Side-chain replacements in a nanobody against a Desulforamulus ruminis plasmid stabilization protein

The starting design was a nanobody (VHH) modelled against a plasmid stabilization system protein from Desulforamulus ruminis. Both chains are numbered sequentially, without an antibody numbering scheme.

Target: MDENEKHYRVVISQHANGRMWKHFYFLARVSEKAAEQMLNTMLKDIRSLETLPMRNPFYESSYLPENKYRYLLSAQRYRIVYFIEKAESTVYVEDIEDCRQSY

Starting design: DVQLVESGGGLVQPGGSLRLSCAASGDTKNIIGMGWYRQAPGKQRELVATIFGGGITFYADSVKGRFTISRDNAKNTVYLQMNSLRPEDTAVYYCNAKKITRDLEFEKYWGQGTLVTVSS

Predicted starting complex, target first:
Amino acid sequence: MDENEKHYRVVISQHANGRMWKHFYFLARVSEKAAEQMLNTMLKDIRSLETLPMRNPFYESSYLPENKYRYLLSAQRYRIVYFIEKAESTVYVEDIEDCRQSY
Amino acid sequence: DVQLVESGGGLVQPGGSLRLSCAASGDTKNIIGMGWYRQAPGKQRELVATIFGGGITFYADSVKGRFTISRDNAKNTVYLQMNSLRPEDTAVYYCNAKKITRDLEFEKYWGQGTLVTVSS
């Protein structure tokens, strides 16, 4: 194990949580099994932000500050939008977008 | 662990109403959604309605406009108001809670079910 590996706490905001479940139930109308697999994949990807969360590109948006938010693609369809609060060793997941839909 | 107790099922005539309740107890911290599924004889369990943090709700198309889910946060209890009941709503109704642990693991909890029969 890398003795110097830093671990961040990962917090999912109320908004991102709601969006995650909206995506889940949208898919569950077709297949609950597929929705559960998507959720498990998404949670695994969110958990991966505990280490090296700066590895992912910056998220570009007309609504958010430059050079603050980053994103991670999950299940080849969703964008997990987050920022890093280094002083707290915490990653805040603020949104989960469906890349196949206009925002 | 989370324990879920349903109540409010019964026999009702078509067009009638029932109100189901589900009280959650135990380790209820980090519950992110609660809702109702139903299972008719010989069929798969299906989602009816769910409510999440922030008051976000989802309904199956078959119940939209007839059923309303709500939550009493002080009592950790969700309700399903069922109006304009039809014979096809006859099923065992299960309360469900969804939890994401501090280790970001997805967990589901189920109640034992309450029978709703809609019949003349």
């Amino acid at each position: 194990m890398d003795e110097n590996e830093k671990h961040y706490r990962v917090v999912i905001s109320q908004h991102a949580n709601g969006r995650m479940w909206k995506h889940f139930y949208f898919l569950a109308r077709v297949s609950e099994k597929a929705a559960e697999q998507m959720l498990n994949t998404m949670l695994k990807d969110i958990r991966s932000l505990e280490t090296l969360p700066m590895r992912n590109p910056f998220y570009e948006s007309s609504y958010l500050p430059e050079n603050k938010y980053r994103y991670l693609l999950s299940a080849q369809r969703y964008r997990i939008v987050y920022f890093i609060e280094k002083a707290e060793s915490t990653v805040y997941v603020e949104d989960i977008e469906d890349c196949r839909q206009s925002y | 662990d989370v324990q879920l107790v349903e109540s409010g099922g019964g026999l009702v005539q078509p067009g009638g109403s029932l109100r189901l309740s589900c009280a959650a107890s135990g380790d209820t911290k980090n519950i992110i959604g609660m809702g109702w599924y139903r299972q008719a004889p010989g069929k798969q369990r299906e989602l009816v309605a769910t409510i999440f943090g922030g008051g976000i709700t989802f309904y199956a198309d078959s119940v939209k406009g007839r059923f309303t889910i709500s939550r009493d946060n002080a009592k950790n209890t969700v309700y399903l108001q069922m109006n304009s009941l039809r014979p096809e709503d006859t099923a065992v109704y299960y309360c469900n809670a969804k939890k994401i642990t501090r280790d970001l693991e997805f967990e589901k909890y189920w109640g034992q079910g309450t029978l709703v029969t809609v019949s003349s």

The nanobody lay across a mostly helical surface. Its L47, T50, F52 and F58 gathered around target Y25, while its I32, F52, K98, I100 and F106 surrounded target W21. In CDR3, L104 reached a patch formed by target V10, I46 and R47. On the polar side, framework Y37 hydrogen-bonded to target E32, and binder K108 formed a salt bridge with target E36. All structures and effects described here are model predictions, untested by experiment.

1. With G54->E + K98->E + L104->V, predicted affinity fell relative to the starting design. Binder G54 had only grazed target Q14, whereas K98 had rested against target W21 and F24, and L104 against V10, I46 and R47. The model could not place the mutant reliably, so its contacts were unknown. A carboxylate beside aromatic rings or a shorter side chain at 104 could each have been costly.

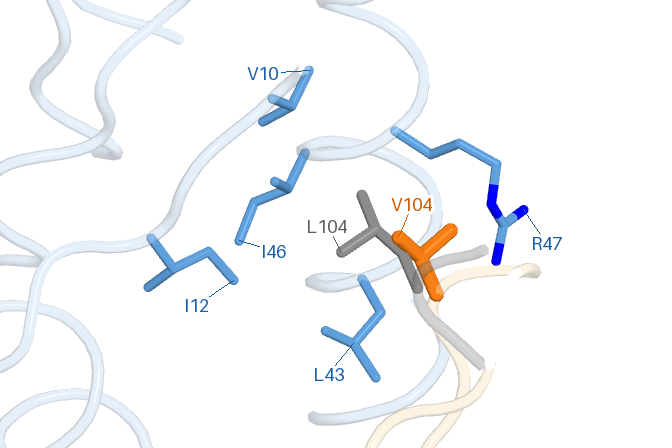
L104->V, laid onto the earlier design's pose, with the old side chain gray, the new one orange, and target V10, I12, L43, I46 and R47 blue. In every panel, a dashed line is a polar contact in that particular model; only those that persist from model to model count as bonds in the text.

2. G53->I + I56->L + F106->H was expected to hurt, and the starting design was kept. In CDR2, G53 and I56 had merely brushed target Q14 and G18, while binder F106 had lain against target W21 and L39. No dependable pose emerged. Histidine offers less hydrophobic surface than phenylalanine, but isoleucine could equally have strained the loop where a glycine had been.

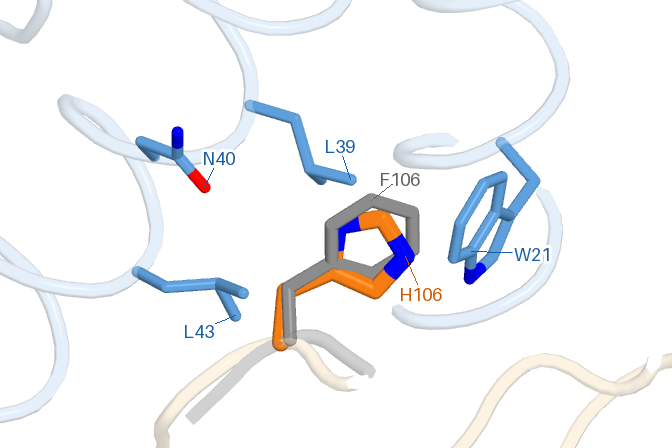
F106->H beside target W21, L39, N40 and L43.

3. K98->N raised predicted affinity, and this mutant became the best design so far. The CDR3 lysine had leaned on target W21 and F24. Asparagine gave up F24, kept W21 and added a hydrogen bond to Y25. Elsewhere, binder F52 reached target K22, and K108 gained a salt bridge with target E32. A short, neutral amide probably suited these aromatic surroundings because it could bond to the tyrosine without burying a charge.

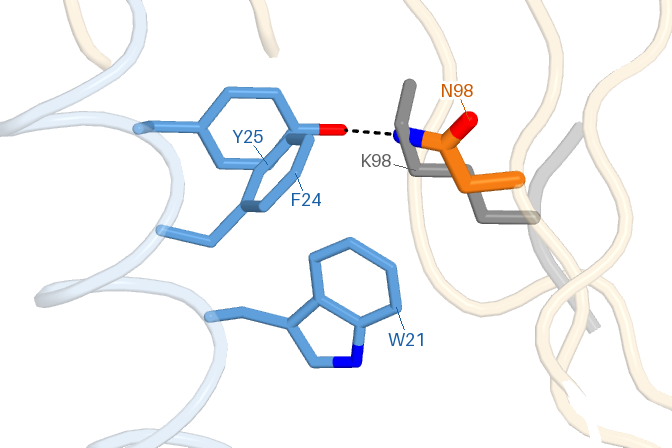
K98->N with target W21, F24 and Y25.

4. Computed binding went down sharply with F106->L, which was discarded. The binder's phenylalanine had contacted target W21 and L39, and with leucine the complex no longer settled into a trustworthy arrangement. Leucine is hydrophobic but lacks a broad, flat face, which may have mattered beside the tryptophan in this particular design.

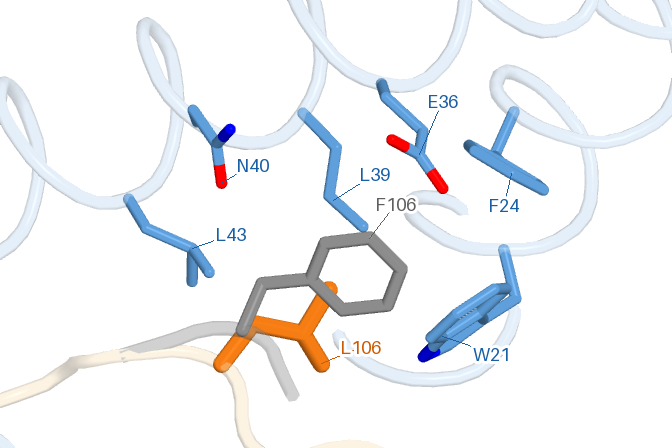
F106->L among target W21, F24, E36, L39, N40 and L43.

5. The mutant F58->D + I100->E + F106->R was much less likely to bind, by the model. Binder F58 had covered target K22 and Y25, I100 had nestled against M20, W21 and L43, and F106 had met W21 and L39. All these hydrophobic side chains became charged at once, and the resulting pose was too uncertain to read. No single replacement could be blamed, although glutamate seemed a poor match for the nonpolar surroundings of position 100.

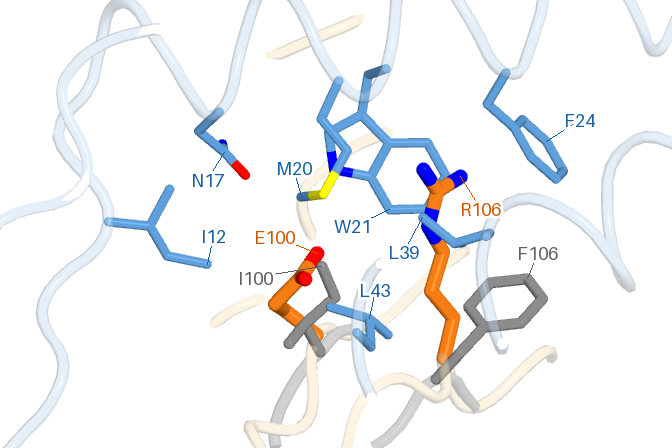
F106->R and I100->E, laid onto the earlier design's pose, with target I12, N17, M20, W21, F24, L39 and L43.

6. L104->W was predicted to be tolerated, with essentially no change, so the best design so far kept its leucine. That leucine had touched target V10, I12 and R47, with a backbone hydrogen bond to R47. Tryptophan covered the same residues plus I46 but lacked the bond. The patch apparently had room for a large ring, whose extra surface may have offset the lost polar interaction.

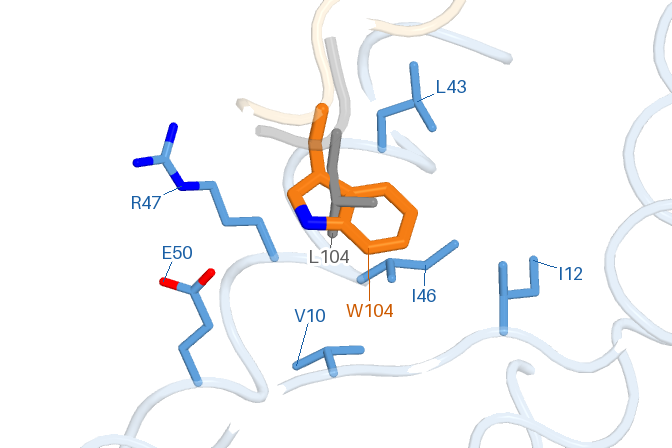
L104->W against target V10, I12, L43, I46, R47 and E50.

7. Predicted affinity fell steeply for F52->W + N96->D + L104->V. Binder F52 had spanned target W21, K22 and Y25, N96 had sat at the fringe of Y25, and L104 had occupied the patch by V10 and I12. The model found no convincing placement for the mutant. Valine at 104 had now appeared in two losing combinations, but crowding at 52 or the new charge at 96 could also have explained this one.

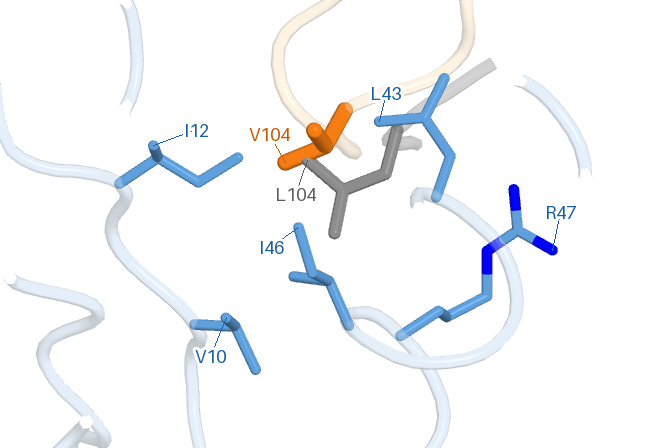
L104->V, laid onto the earlier design's pose, near target V10, I12, L43, I46 and R47.

8. F52->L + F58->D + F106->L left computed binding about level and was not adopted. Binder L52 held target W21 and Y25 but lost K22. D58 traded the ring's contacts with K22 and Y25 for a salt bridge to target R29, and binder L104 slipped off V10. L106 kept target W21 and L39, even though the same replacement alone had been predicted to be very damaging. Its effect evidently depended on the CDR2 replacements, in a way the contacts did not explain.

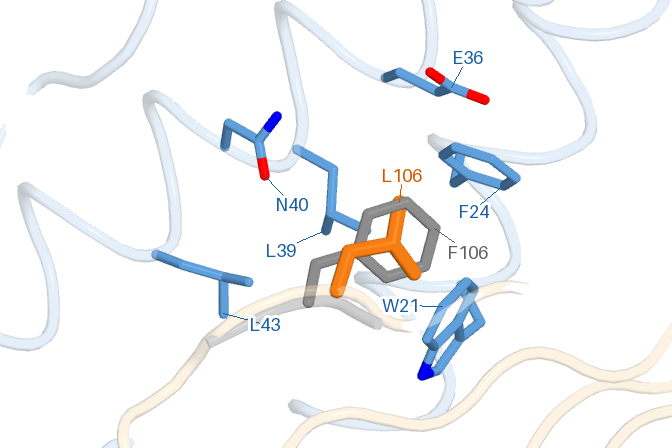
F106->L with target W21, F24, E36, L39, N40 and L43.

9. G33->A + M34->I + K99->S sent predicted affinity up strongly, and all three were carried forward. In CDR1, G33 had hardly reached target Y25, whereas alanine's methyl group lay against it. Neither residue at binder position 34 engaged the target consistently, and S99 only skimmed target W21, which K99 had not steadily contacted. So little new contact did not readily explain so large a gain. Better support for the loop conformations was possible, but the replacements were never tried separately.

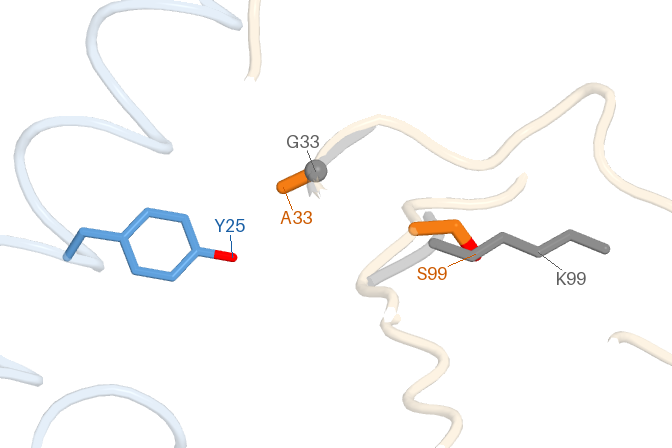
G33->A and K99->S, shown with target Y25.

10. Against this new best design so far, I100->V was predicted to be damaging. The CDR3 isoleucine had bridged target M20, W21 and L43, while valine retained only L43. The two side chains are both branched and hydrophobic, and differ by just one carbon. That extra reach probably made it easier to fill the space between the target's helices.

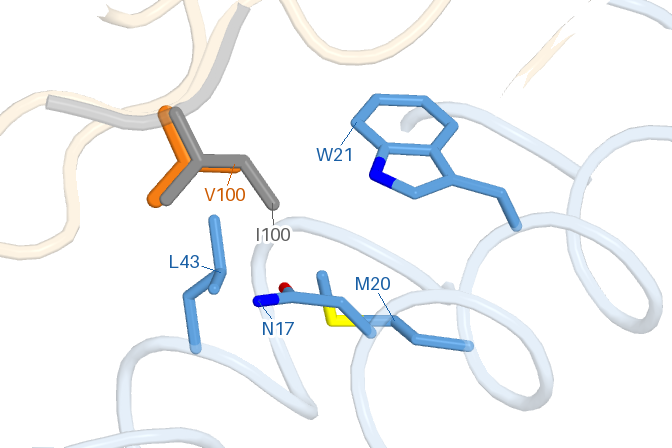
I100->V beside target N17, M20, W21 and L43.

11. A33->Y + T50->I + L104->I was expected to hurt badly. Binder A33 and T50 had both sat against target Y25, and L104 had covered V10, I12, I46 and R47 while bonding to R47 through the backbone. The mutant's position could not be determined with confidence. Enlarging two neighbors of the same tyrosine may have overcrowded it, though the altered branching at 104 could have contributed.

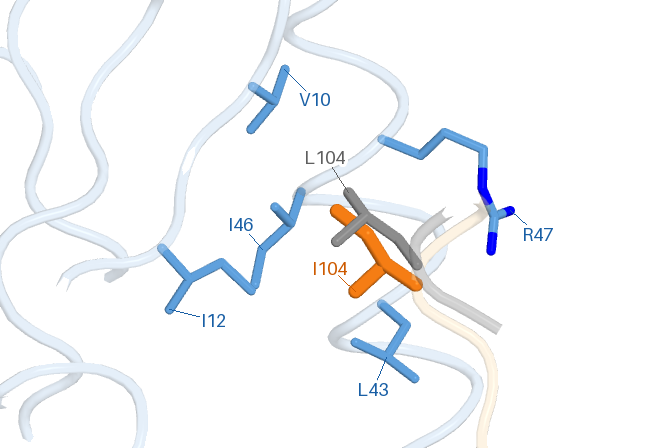
L104->I, laid onto the earlier design's pose, with target V10, I12, L43, I46 and R47.

12. For T50->F + I100->Q + K108->R, computed binding dropped a long way. Binder F50 still met target Y25, but Q100 exchanged the nonpolar contacts with M20, W21 and L43 for a hydrogen bond to N17. R108 kept the salt bridge to target E36 and lost the one to E32. Binder Y37 and N96 gained contacts with Y25 as A33 left it, and L104 lost its backbone bond to target R47. The vacated hydrophobic site at 100 was a plausible cause, though not an isolated one.

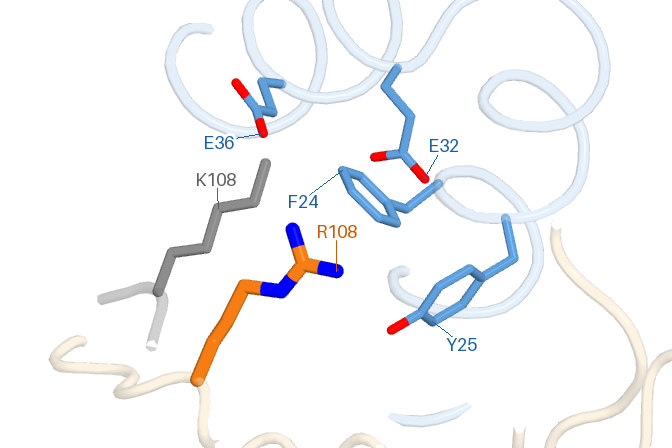
K108->R with target F24, Y25, E32 and E36.

13. I56->D + F106->R + K108->S was predicted to be advantageous and became the best design so far. Binder I56 had made no lasting contact, whereas D56 lay against target K22 and formed a salt bridge with it. R106 kept target W21 and L39 and exchanged E36 for F24, plausibly because arginine's long stem and flat, charged tip suit aromatic neighbors. S108 abandoned the salt bridges to target E32 and E36, so these were dispensable in this combination. Binder L47 also gained target A28 and R29, and F58 gained K22, while A33 lost Y25. Any share of the credit remained uncertain.

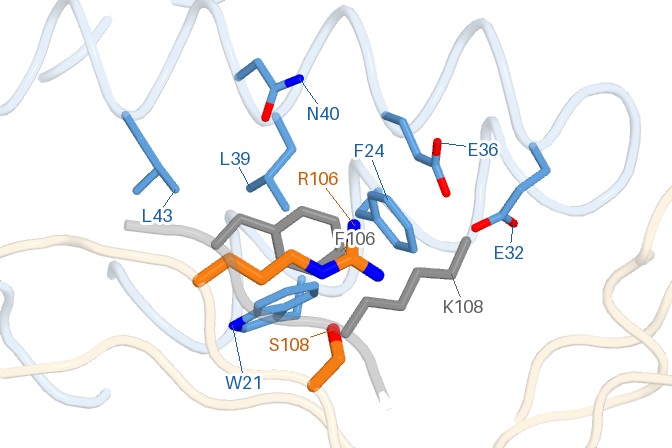
F106->R and K108->S among target W21, F24, E32, E36, L39, N40 and L43.

14. F58->Q made the nanobody less likely to bind, by the model. The CDR2 ring had spread over target K22, Y25 and F26. Glutamine shifted toward F26 and R29 and hydrogen-bonded to the F26 backbone. Binder F52 lost target W21, and D56 lost its close packing against K22. New interactions, including a salt bridge from binder R106 to target E36, did not compensate, suggesting that the ring had helped seat the whole loop.

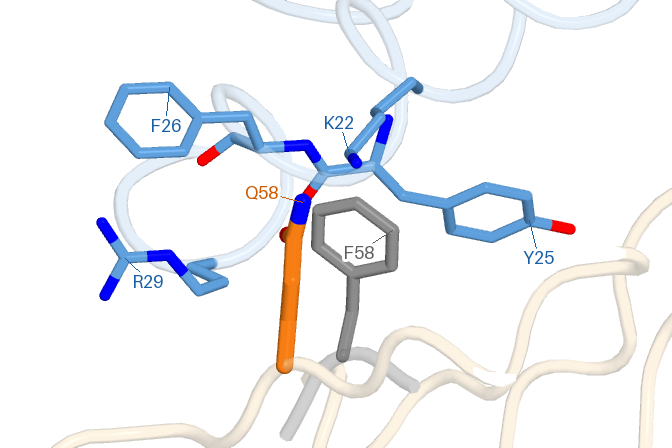
F58->Q beside target K22, Y25, F26 and R29.

15. Predicted affinity also fell with D56->G + F58->L + D103->Y. Glycine removed the binder's salt bridge to target K22, and L58 touched Y25 and R29 but not K22 or F26. Y103 reached target R9 and V11, where aspartate had only brushed R47. Despite further gains at target N17, G18 and Y25, binder F52 and R106 both came away from W21. Contacts added at the edges seemed a poor trade for those lost at the center.

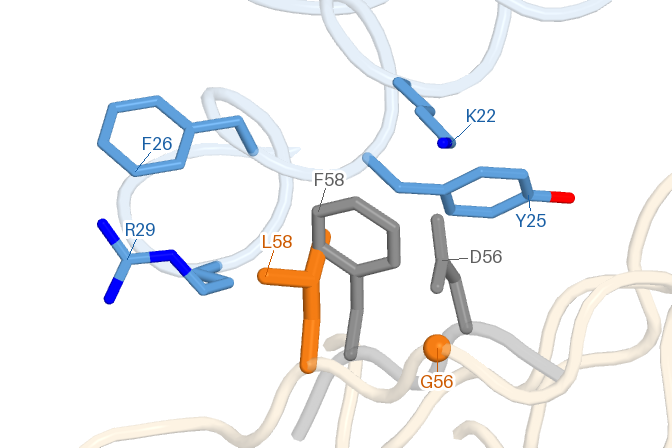
F58->L and D56->G with target K22, Y25, F26 and R29.

16. Computed binding went down with F58->D alone. Aspartate formed a salt bridge with target R29 in place of the ring's contacts with K22, Y25 and F26. Binder A33 and Y37 gained target Y25, but Y37 lost its hydrogen bond to E32, F52 lost W21, and binder K64 came close to the like-charged R29. The replacement had been part of a neutral combination in mutant 8, but here the ion pair apparently could not make up for the aromatic packing.

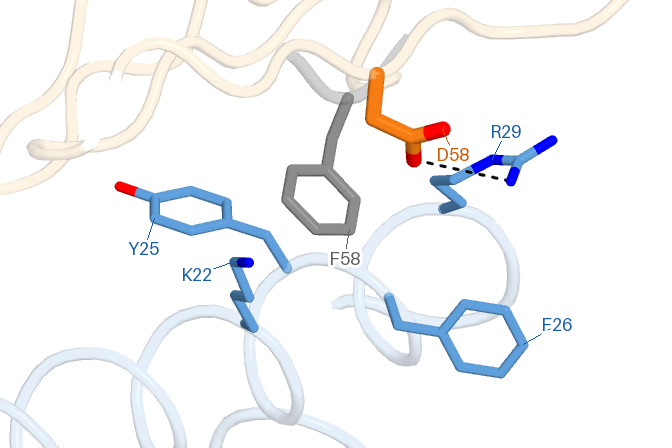
F58->D near target K22, Y25, F26 and R29.

17. F58->D + I100->V + E105->L was likewise expected to hurt. Binder D58 again paired with target R29, with the same losses at Y37 and F52 and the same close approach of K64. L105 made no consistent contact, where glutamate had grazed target R47. This time V100 kept target M20, W21 and L43 and added a backbone hydrogen bond to N17, so valine's shorter reach did not always cost contacts. The outcome resembled that of F58->D alone.

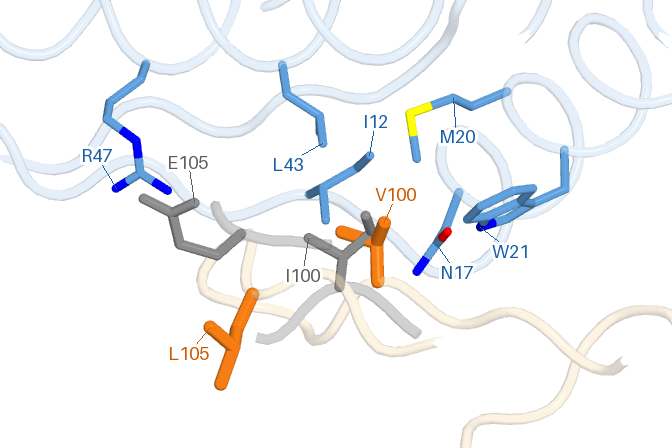
I100->V and E105->L with target I12, N17, M20, W21, L43 and R47.

18. N98->F + D103->Y + L104->E was predicted to be severely damaging, and the best design so far stood. Binder N98 had touched target W21 and hydrogen-bonded to Y25, D103 had been peripheral, and L104 had covered V10, I12, I46 and R47. The model gave no reliable picture of this complex. Phenylalanine could not supply the amide's hydrogen bond, and glutamate would have brought charge to a largely hydrophobic patch, so either might have been responsible.

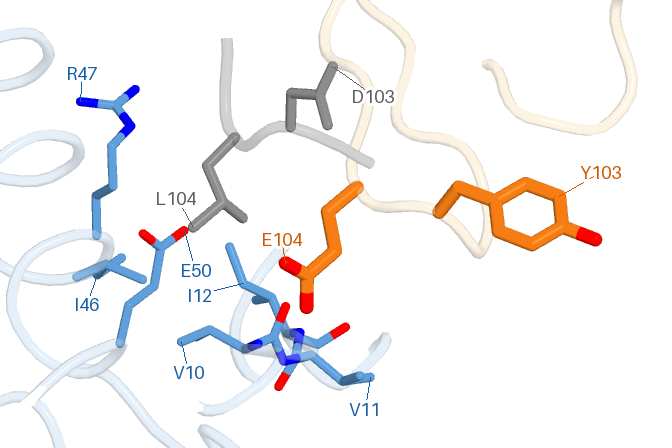
L104->E and D103->Y, laid onto the earlier design's pose, with target V10, V11, I12, I46, R47 and E50.

The best design overall was mutant 13, which carried G33->A + M34->I + I56->D + K98->N + K99->S + F106->R + K108->S. Its interface was modelled with confidence, and its predicted affinity was far above that of the starting design.

Final design: DVQLVESGGGLVQPGGSLRLSCAASGDTKNIIAIGWYRQAPGKQRELVATIFGGGDTFYADSVKGRFTISRDNAKNTVYLQMNSLRPEDTAVYYCNANSITRDLERESYWGQGTLVTVSS

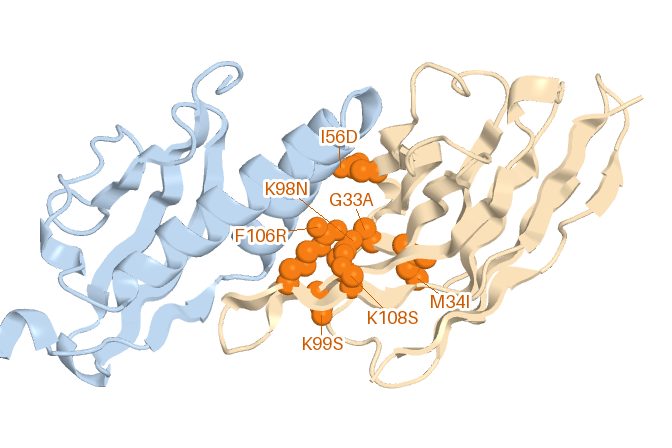
The whole final complex, with the target pale blue, the binder pale orange, and side chains that differ from the start as orange spheres.

The predictions favored a binder that enclosed target W21 and Y25. Binder I32, L47, T50 and F52 supplied close packing there, and a small neutral amide at 98 added a hydrogen bond to Y25. Phenylalanine was preferred at 58, across target K22, Y25 and F26, and isoleucine at 100, against M20, W21 and L43. Position 104 suited a sizeable hydrophobe, leucine or tryptophan, over target V10, I12 and I46. Position 106 took phenylalanine or, in the final combination, arginine, while leucine depended on context. A33, I34 and S99 were favored as a group.

Around this core, the final design paired binder D56 with target K22, D61 with R29, and Y37 with E32. The predictions argued against trading the ring at 58 for a polar contact or shortening the side chain at 100. Less firmly, since the evidence came from combined replacements, they also disfavored polar residues at 100, smaller or acidic ones at 104, and added bulk at 33 and 50 beside target Y25.